The target is Receptor-like protein 12 from Gossypium.

Target sequence: MNKLHGTIPSTFAKRCALKNLNLNSNHLEGSLTPSITNCKDLQVLDVGNNMINDSFPHWIETLSELQVLVLHSNKFHGPITAPTSSGSLPKLRIVDLSCNNFFGPLPTGYIKNF

Starting minibinder sequence: MLKDIKNPQFLLIYPDGEIEAIYKKGDIWYREVFDKDGELISEDSSKINIKNEPKDENFKGRYKDKDGKEHYKSFKEYKDEVIKEILEEQ

Backbone model:
């Protein structure tokens, strides 16, 4: 595992073809960037085991291919904000929010039939 | 009901539509499984070892594989297996 420091890059290219964004176990700080949504094919977003300090990344609702979301062991805080549309993550299989400072329920809308 | 769960830690959505939620209330971890209509069909609980909480991804439980067979393993092991399956199916 390479030890990356600082903030996550502020800009992802519009033609991002990534299916897996794995930044687990680095020394990342600061906030996530919504430009990650430029990677429309993204299936796995894993930023676990960093020092990211942000609110829930509600913009993930636009990642319709997303299957795995790992936020484990960071400094995320606040409520889990609701999506703007219902059933927005139809392929979601795993959500890991553990070891953060989130509170409140998982809102309806991310998962179909919720 | 699934919508009544506060402070979820892990959520697993299975291909058959079942949803497994793992959350805590005070010092107790709850594992609840809901059917595709949101009705509770299984529930387990255990007392949290608070000294190990930041490392709880090693929490062991029962998880279904792609064939629906249950295995006893850590959440981390299960998560890593699912990710590998997803990426290998490219």
């Amino acid at each position: 595992m390479n030890k990356l420091h600082g903030t996550i890059p502020s800009t992802f290219a519009k033609r991002c073809a990534l299916k897996n964004l794995n930044l687990n176990s680095n020394h990342l700080e600061g906030s996530l960037t919504p430009s990650i949504t430029n990677c429309k094919d993204l299936q796995v977003l894993d930023v676990g085991n960093n020092m990211i300090n942000d609110s829930f990344p509600h913009w993930i609702e636009t990642l319709s291919e997303l299957q795995v979301l790992v936020l484990h062991s960071n400094k995320f805080h606040g409520p889990i904000t609701a999506p703007t549309s219902s059933g927005s993550l139809p392929k979601l299989r795993i959500v890991d929010l553990s070891c953060n400072n989130f509170f409140g329920p998982l809102p309806t809308g991310y998962i179909k039939n919720f | 009901m699934l919508k009544d769960i506060k402070n979820p830690q892990f959520l697993l959505i299975y291909p058959d539509g079942e949803i497994e939620a793992i959350y805590k209330k005070g010092d107790i971890w709850y594992r609840e499984v809901f059917d595709k209509d949101g009705e509770l069909i299984s529930e387990d609980s255990s007392k949290i070892n608070i000294k190990n909480e930041p490392k709880d991804e090693n929490f062991k439980g029962r998880y279904k594989d792609k064939d629906g067979k249950e295995h006893y393993k850590s959440f981390k092991e299960y998560k890593d297996e699912v990710i590998k399956e997803i990426l290998e199916e490219q």

All structures and binding outcomes described here are computed predictions, not measurements.

The first mutant carries Y78A and E85I, and its affinity is estimated to be lower than that of the baseline, the best design so far and at this point the starting one. Both substitutions lie in the binder's helix. Y78 rests against target I94, a contact that alanine does not keep, and position 85 loses its faint contact with target R93. Binder L12 now meets target I94, but binder E57 and F75 leave target H72 and D96. Removing the aromatic ring is a plausible cause, though the substitutions cannot be separated. Neither is kept.

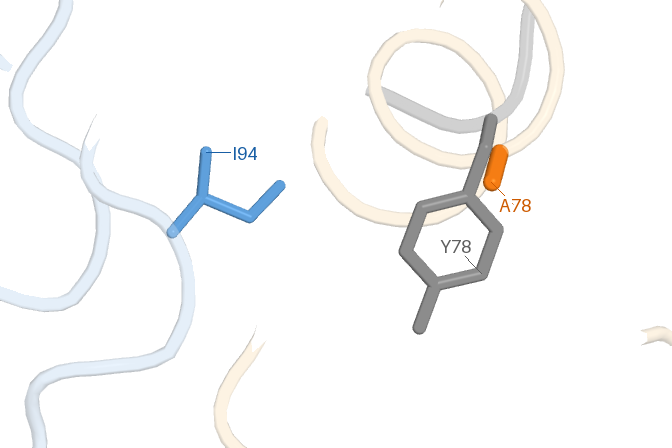
Y78A beside target I94, with the old side chain in gray, the new one in orange and target residues in blue. The close-ups each come from a single predicted structure, whose polar contacts are dashed; the text follows the consensus of the predictions, so the two can differ.

For L11F with L12Q, the predicted outcome relative to the baseline is a large loss of binding. In the binder's first strand, L11 forms a backbone hydrogen bond with target V95 and nestles against target V95 and I111, while L12 only grazes target R93. The mutant cannot be placed reliably on the target, so its contacts are unknown. Phenylalanine may crowd the site, or polar glutamine may unsettle the strand. The baseline stands.

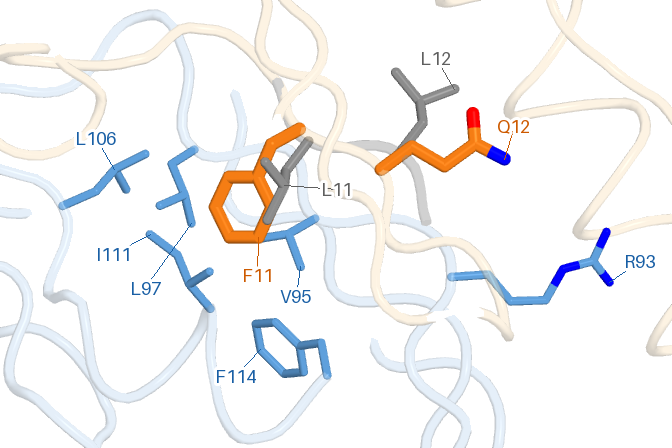
L11F and L12Q with target R93, V95, L106 and I111.

The binder is changed by Q9V, L12Y and E53W, and binding is predicted to suffer. V9 preserves the backbone hydrogen bonds to target L97 and S98, Y12 stays at the edge of target R93, and loop position 53 has no stable contact before or after. Binder P54 gains contact with target S98 as binder F10 loses it. These small differences do not explain the decline, and the mutant is dropped.

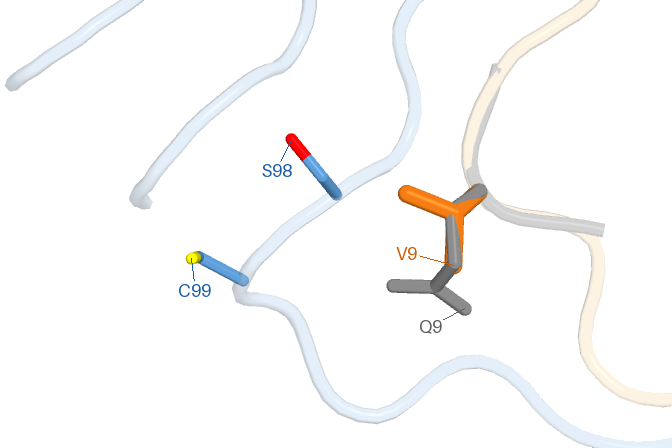
Q9V next to target S98 and C99.

Carrying P54A and I86M, the binder is expected to underperform the baseline by a wide margin. Loop residue P54 only brushes target C99, whereas helix residue I86 lies against target Q43 and Q67. No dependable bound arrangement emerges for the mutant. Alanine may loosen a loop that proline restrains, or flexible methionine may fit less well than compact isoleucine. Both are set aside.

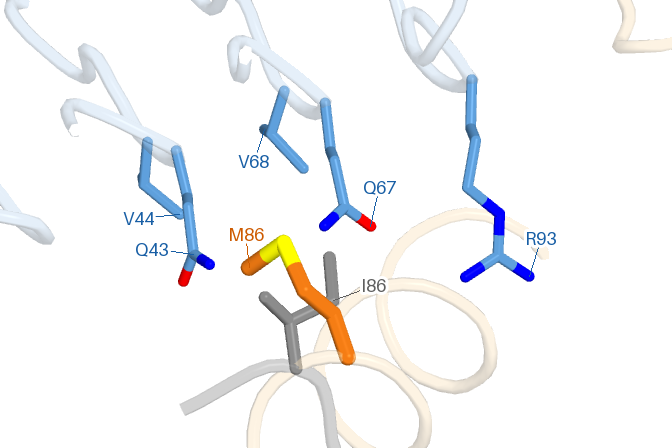
I86M among target Q43, V44, Q67, V68 and R93.

If the binder takes on E57L and I86Y, its engagement with the target is predicted to be severely impaired. E57L removes a negative charge near target D96, which might seem helpful, but it also gives up the loop's contact with target H72. Y86 keeps target Q67 and loses Q43. Elsewhere, binder I13 gains target F114, while binder P8 leaves target L106 and binder Q90 loses its hydrogen bond to target Q43. Together with I86M, this discarded mutant hints that isoleucine's shape suits position 86.

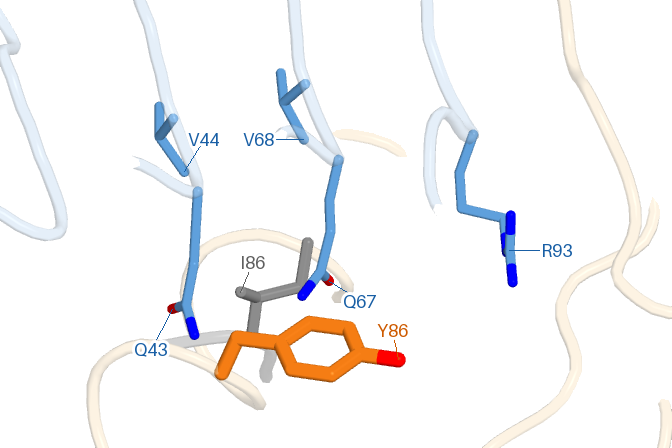
I86Y with target Q43, Q67 and their neighbors.

Set against the baseline, the mutant with Y78L and Q90E is modelled as binding far more weakly. L78 scarcely reaches target I94, on which tyrosine rests. At the binder's C terminus, E90 still lies against target K19 but lacks glutamine's hydrogen bonds to target K19 and Q43. Binder E57 also leaves target H72. As with Y78A, poorer coverage of target I94 may contribute. The starting design remains the baseline.

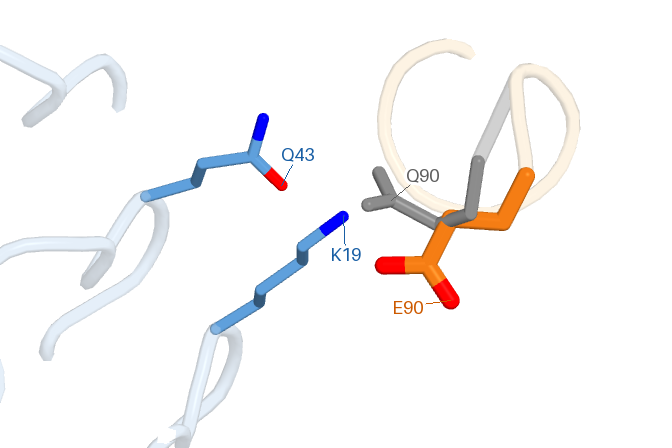
Q90E beside target K19 and Q43.

With Q9N, F10Y and I19V, affinity is estimated to be far below the baseline's. N9 retains the backbone hydrogen bonds to target L97 and S98, Y10 still covers target D96 and S98, and V19 in the second strand meets target I111 more fully than isoleucine does. The binder as a whole shifts on the target, however. The local contacts do not account for the loss, and none of the substitutions is retained.

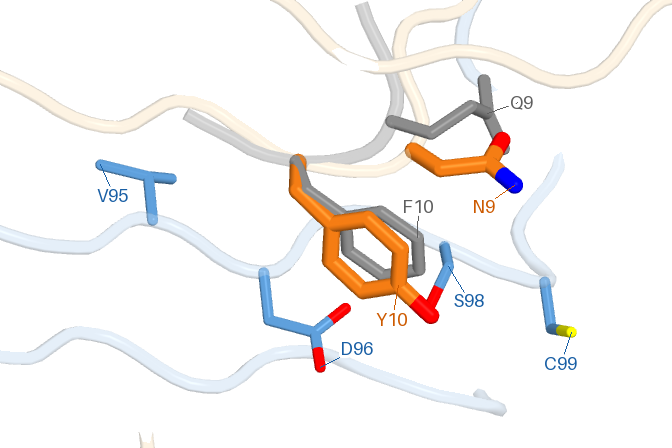
Q9N and F10Y along target V95, D96, S98 and C99.

The computed binding outcome for L11I with K55M is a gain over the baseline. I11 keeps the backbone hydrogen bond and side-chain contact with target V95, but now leans on target L106 in place of I111. Loop position 55 gives up a marginal contact with target C99, and binder E57 leaves target H72. Isoleucine branches at its β carbon and favors strands, so it may steady this segment, although K55M could also contribute. Both substitutions enter the new baseline.

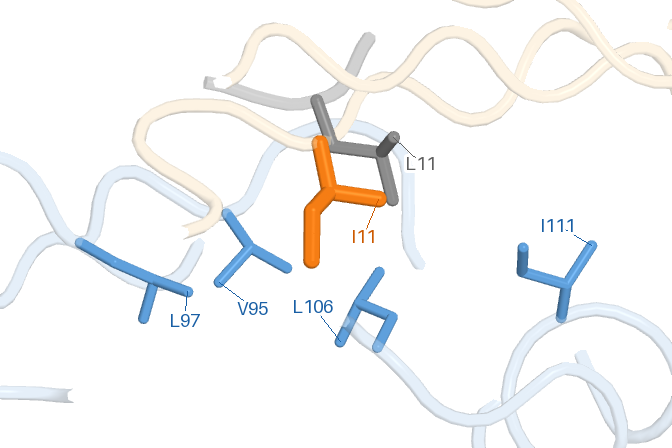
L11I among target V95, L97, L106 and I111.

Y14E and Q90N are introduced next, and what follows is a predicted impairment of binding. Position 14, in the first strand, makes no lasting target contact as either residue. N90 reproduces glutamine's hydrogen bonds to target K19 and Q43. The contacts therefore offer no explanation, though replacing tyrosine with a charged residue might disturb the binder's own fold. The baseline is unchanged.

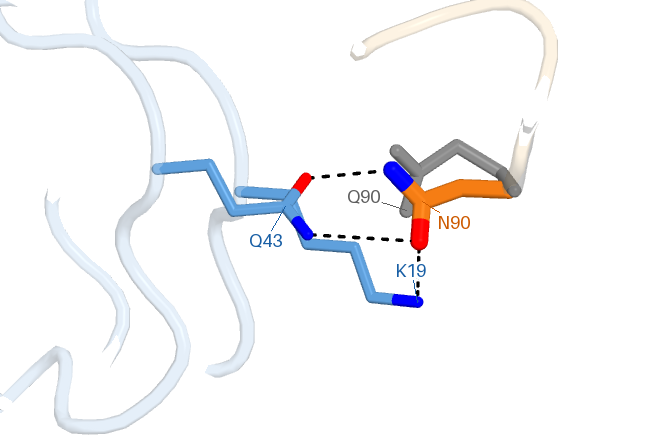
Q90N beside target K19 and Q43.

A binder carrying N7D and Q90E roughly matches the baseline in predicted binding. D7 loses asparagine's hydrogen bond to the backbone of target G104 and merely skims target F102. E90 again forfeits the hydrogen bonds to target K19 and Q43, which appear dispensable here. This points to Y78L as the likelier cause of the earlier loss involving Q90E, although the backgrounds differ. The mutant is not adopted.

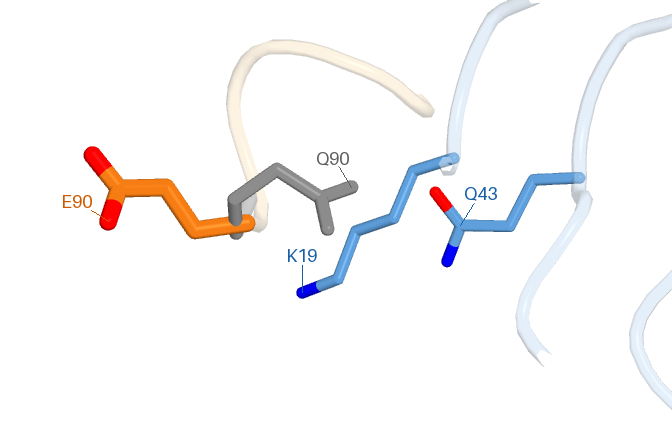
Q90E with target K19 and Q43.

If the binder receives I5K and E85K, its engagement is expected to be preserved. Loop residue I5 has only glancing contact with target G104 and P105, and K5 has no steady contact. In this baseline E85 forms a salt bridge with target R93, which positively charged lysine cannot replace. The bridge seems to add little, perhaps because water competes for its charges. Neither substitution is carried forward.

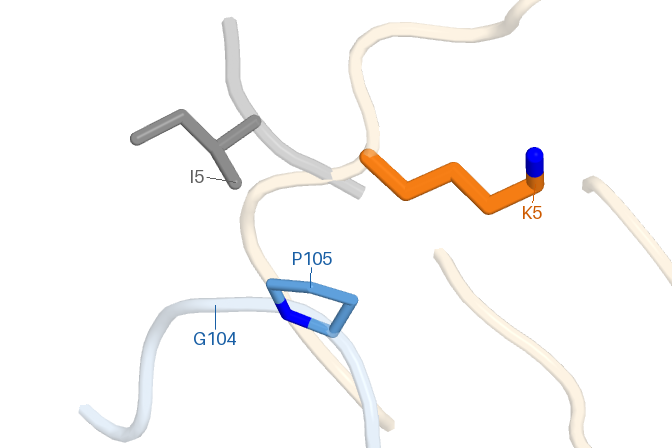
I5K near target G104 and P105.

The mutant with K6R, I11A and I19V is modelled as binding about as well as the baseline. A11 keeps its backbone hydrogen bond and contact with target V95 but no longer reaches target L106, and V19 keeps target I111 while losing F114. Meanwhile, R6 turns a slight contact with target G104 into a backbone hydrogen bond, and binder E57 gains a hydrogen bond to target H72. The gains may offset the losses, or backbone pairing may matter more than a large side chain at position 11. The baseline is retained.

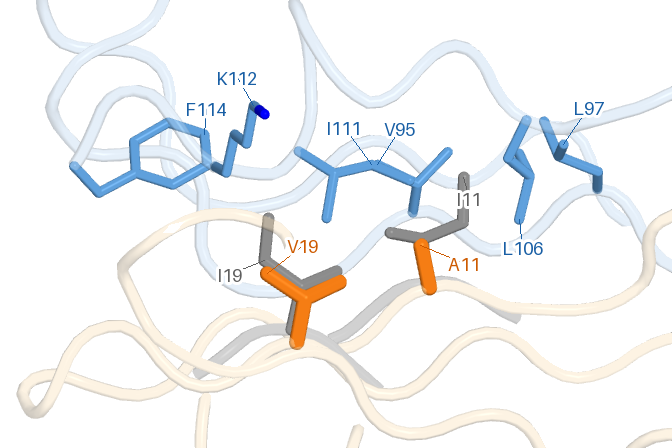
I11A and I19V with target V95, L106, I111 and F114.

The affinity of the mutant with I13H and D37Y is estimated to be lower than the baseline's. In the first strand, H13 preserves isoleucine's contacts with target L92 and R93, including the backbone pairing, and adds a hydrogen bond to the backbone of target Y110. Loop position 37 loses a faint contact with target K112. Shielding polar histidine from water may cost more than its hydrogen bond repays, but D37Y could share the blame. Both are discarded.

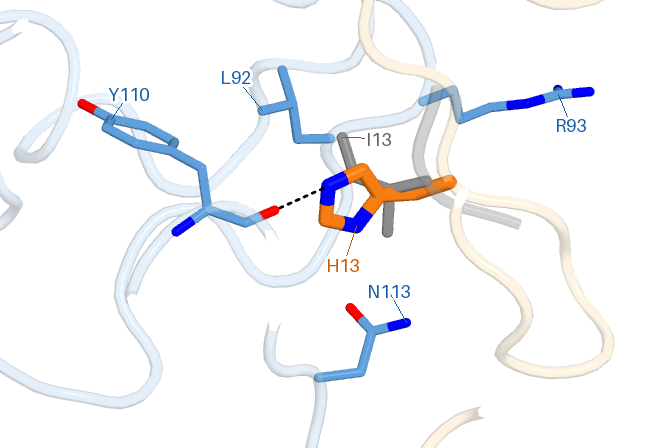
I13H among target L92, R93, Y110 and N113.

For P8I with K79I, the predicted outcome is no net change from the baseline. In the first strand, I8 retains proline's contacts with target I80 and L97 but loses L106. In the helix, I79 still touches target I94 but cannot form lysine's salt bridge with target D96. Other contacts also lapse, including binder F75 with target I94 and binder I83 with target V44. Why these losses cost so little is unclear. The baseline stays.

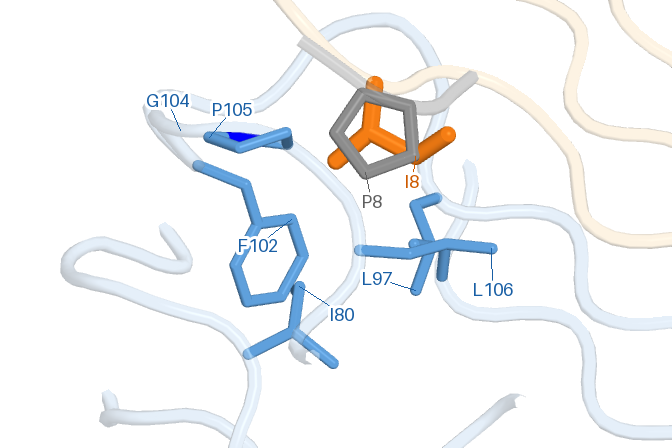
P8I with target I80, L97, L106 and nearby residues.

The binder is altered by L12G and Y23W, and a large impairment of binding is predicted. L12 lightly touches target R93 and I94, whereas G12 just reaches target V95. In the second strand, W23 loses tyrosine's contact with target P105. The binder changes position, separating its F10 from target D96 and its I83 from target V44. Glycine is flexible and a poor strand former, so it may undermine the strand that pairs with the target, though tryptophan's bulk could also matter. The mutant is rejected.

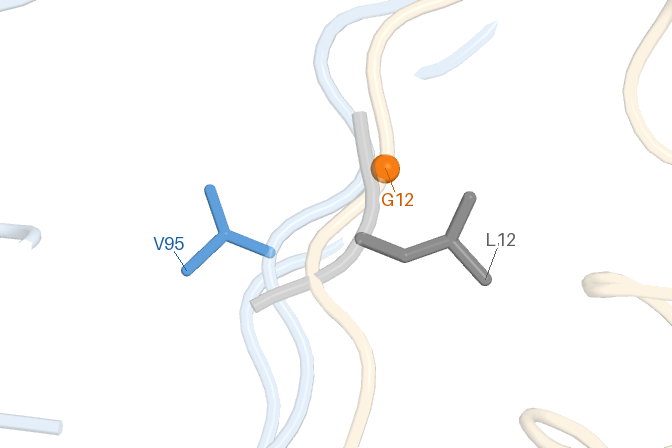
L12G near target V95, with the old binder superimposed on the new pose.

Carrying K3E, F10R and L12I, the binder outperforms the baseline in computed binding. F10 lays an uncharged ring against target D96 and S98, whereas R10 answers the aspartate's negative charge with a salt bridge. Loop residue E3 comes just within reach of target P105 and T108, and I12 remains marginal to target R93. Binder K79 gains a salt bridge with target D46, binder I13 meets target I111, and binder M55 meets target S98, although binder I11 loses its packing against target V95. Better charge pairing is a reasonable inference, possibly aided by strand-favoring I12, but no substitution is isolated. All three join the baseline.

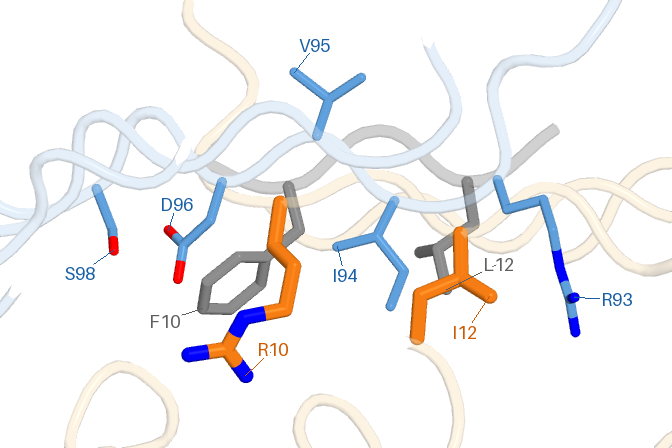
F10R and L12I along target R93, I94, V95, D96 and S98.

If the binder takes on P8F and L87E, its predicted engagement stays about the same. F8 reaches target F114 in exchange for proline's contacts with target P105 and L106. In the helix, E87 forms a hydrogen bond with target N20, against which leucine simply rests. Each position trades one kind of contact for another, apparently without net benefit, and neither substitution is kept.

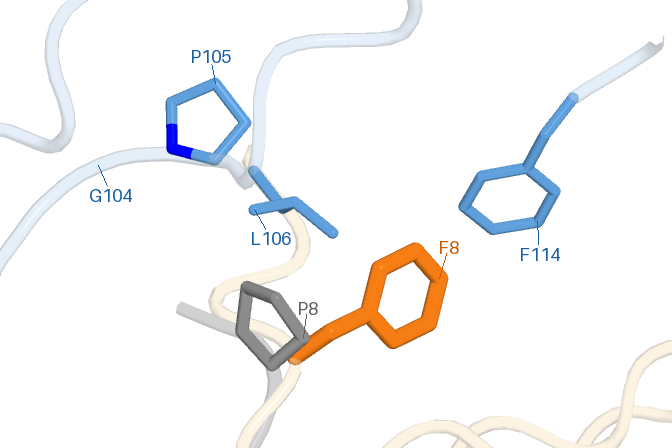
P8F with target G104, P105, L106 and F114.

Compared with the baseline, the mutant with P8V and D44E is predicted to bind more tightly. V8 keeps the contacts with target P105 and L106 and adds a backbone hydrogen bond to target G104. Binder position 44, in the fourth strand, has no stable target contact either way, and binder R10 now lies against target D96 without the salt bridge. Valine supplies the backbone NH that proline lacks, but so do isoleucine and phenylalanine, whose mutants show no gain. Its smaller size may therefore matter too, and a contribution from D44E cannot be excluded. Both substitutions are kept.

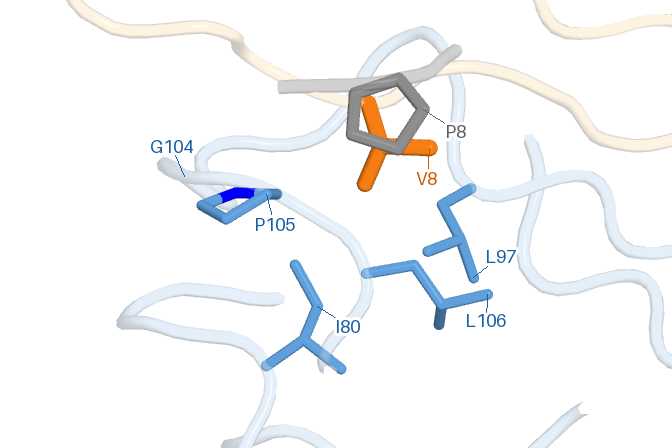
P8V among target I80, L97, G104, P105 and L106.

This mutant is the best design overall. It carries K3E, P8V, F10R, L11I, L12I, D44E and K55M, has a confidently modelled interface, and is predicted to bind far better than the starting design.

Final sequence: MLEDIKNVQRIIIYPDGEIEAIYKKGDIWYREVFDKDGELISEESSKINIKNEPMDENFKGRYKDKDGKEHYKSFKEYKDEVIKEILEEQ

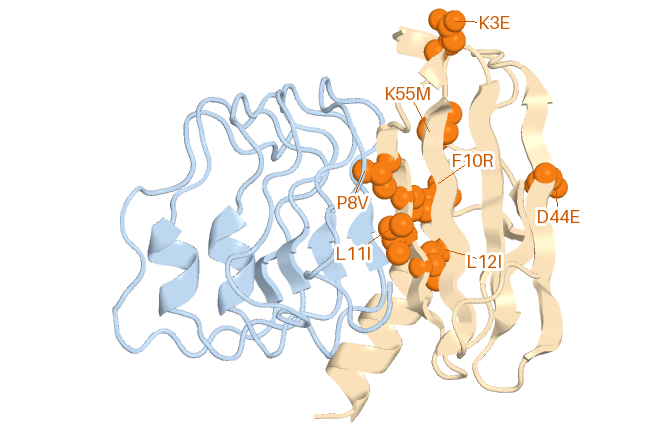
The whole final complex, with the target in pale blue, the binder in pale orange and side chains that differ from the start as orange spheres.

The predictions favor a binder whose first strand pairs, backbone to backbone, with target R93, V95, L97, S98 and G104. Along that strand, they favor compact, β-branched hydrophobic side chains: valine at 8 against target P105 and L106, and isoleucine at 11, 12 and 13, with I11 meeting target F114 and I13 meeting target L92 and I111. Glutamine remains the preferred residue at 9, and arginine at 10 faces acidic target D96. The binder's helix supplies most of the remaining interface. There the favored design keeps aromatic Y78, along with F75 and V82, over target I94, hydrophobic I83 against target V44 and V68, and I86 against target Q43 and Q67. The polar contacts of binder N7, K79, E85 and Q90 appear more negotiable, since each is lost in a mutant with little predicted change.

Because every mutant combines substitutions, the cautions are also inferences. The predictions argue against glycine or glutamine at binder position 12, bulky aromatics at 11 or 12, histidine at 13, removal of the ring at 78, and methionine or tyrosine at 86.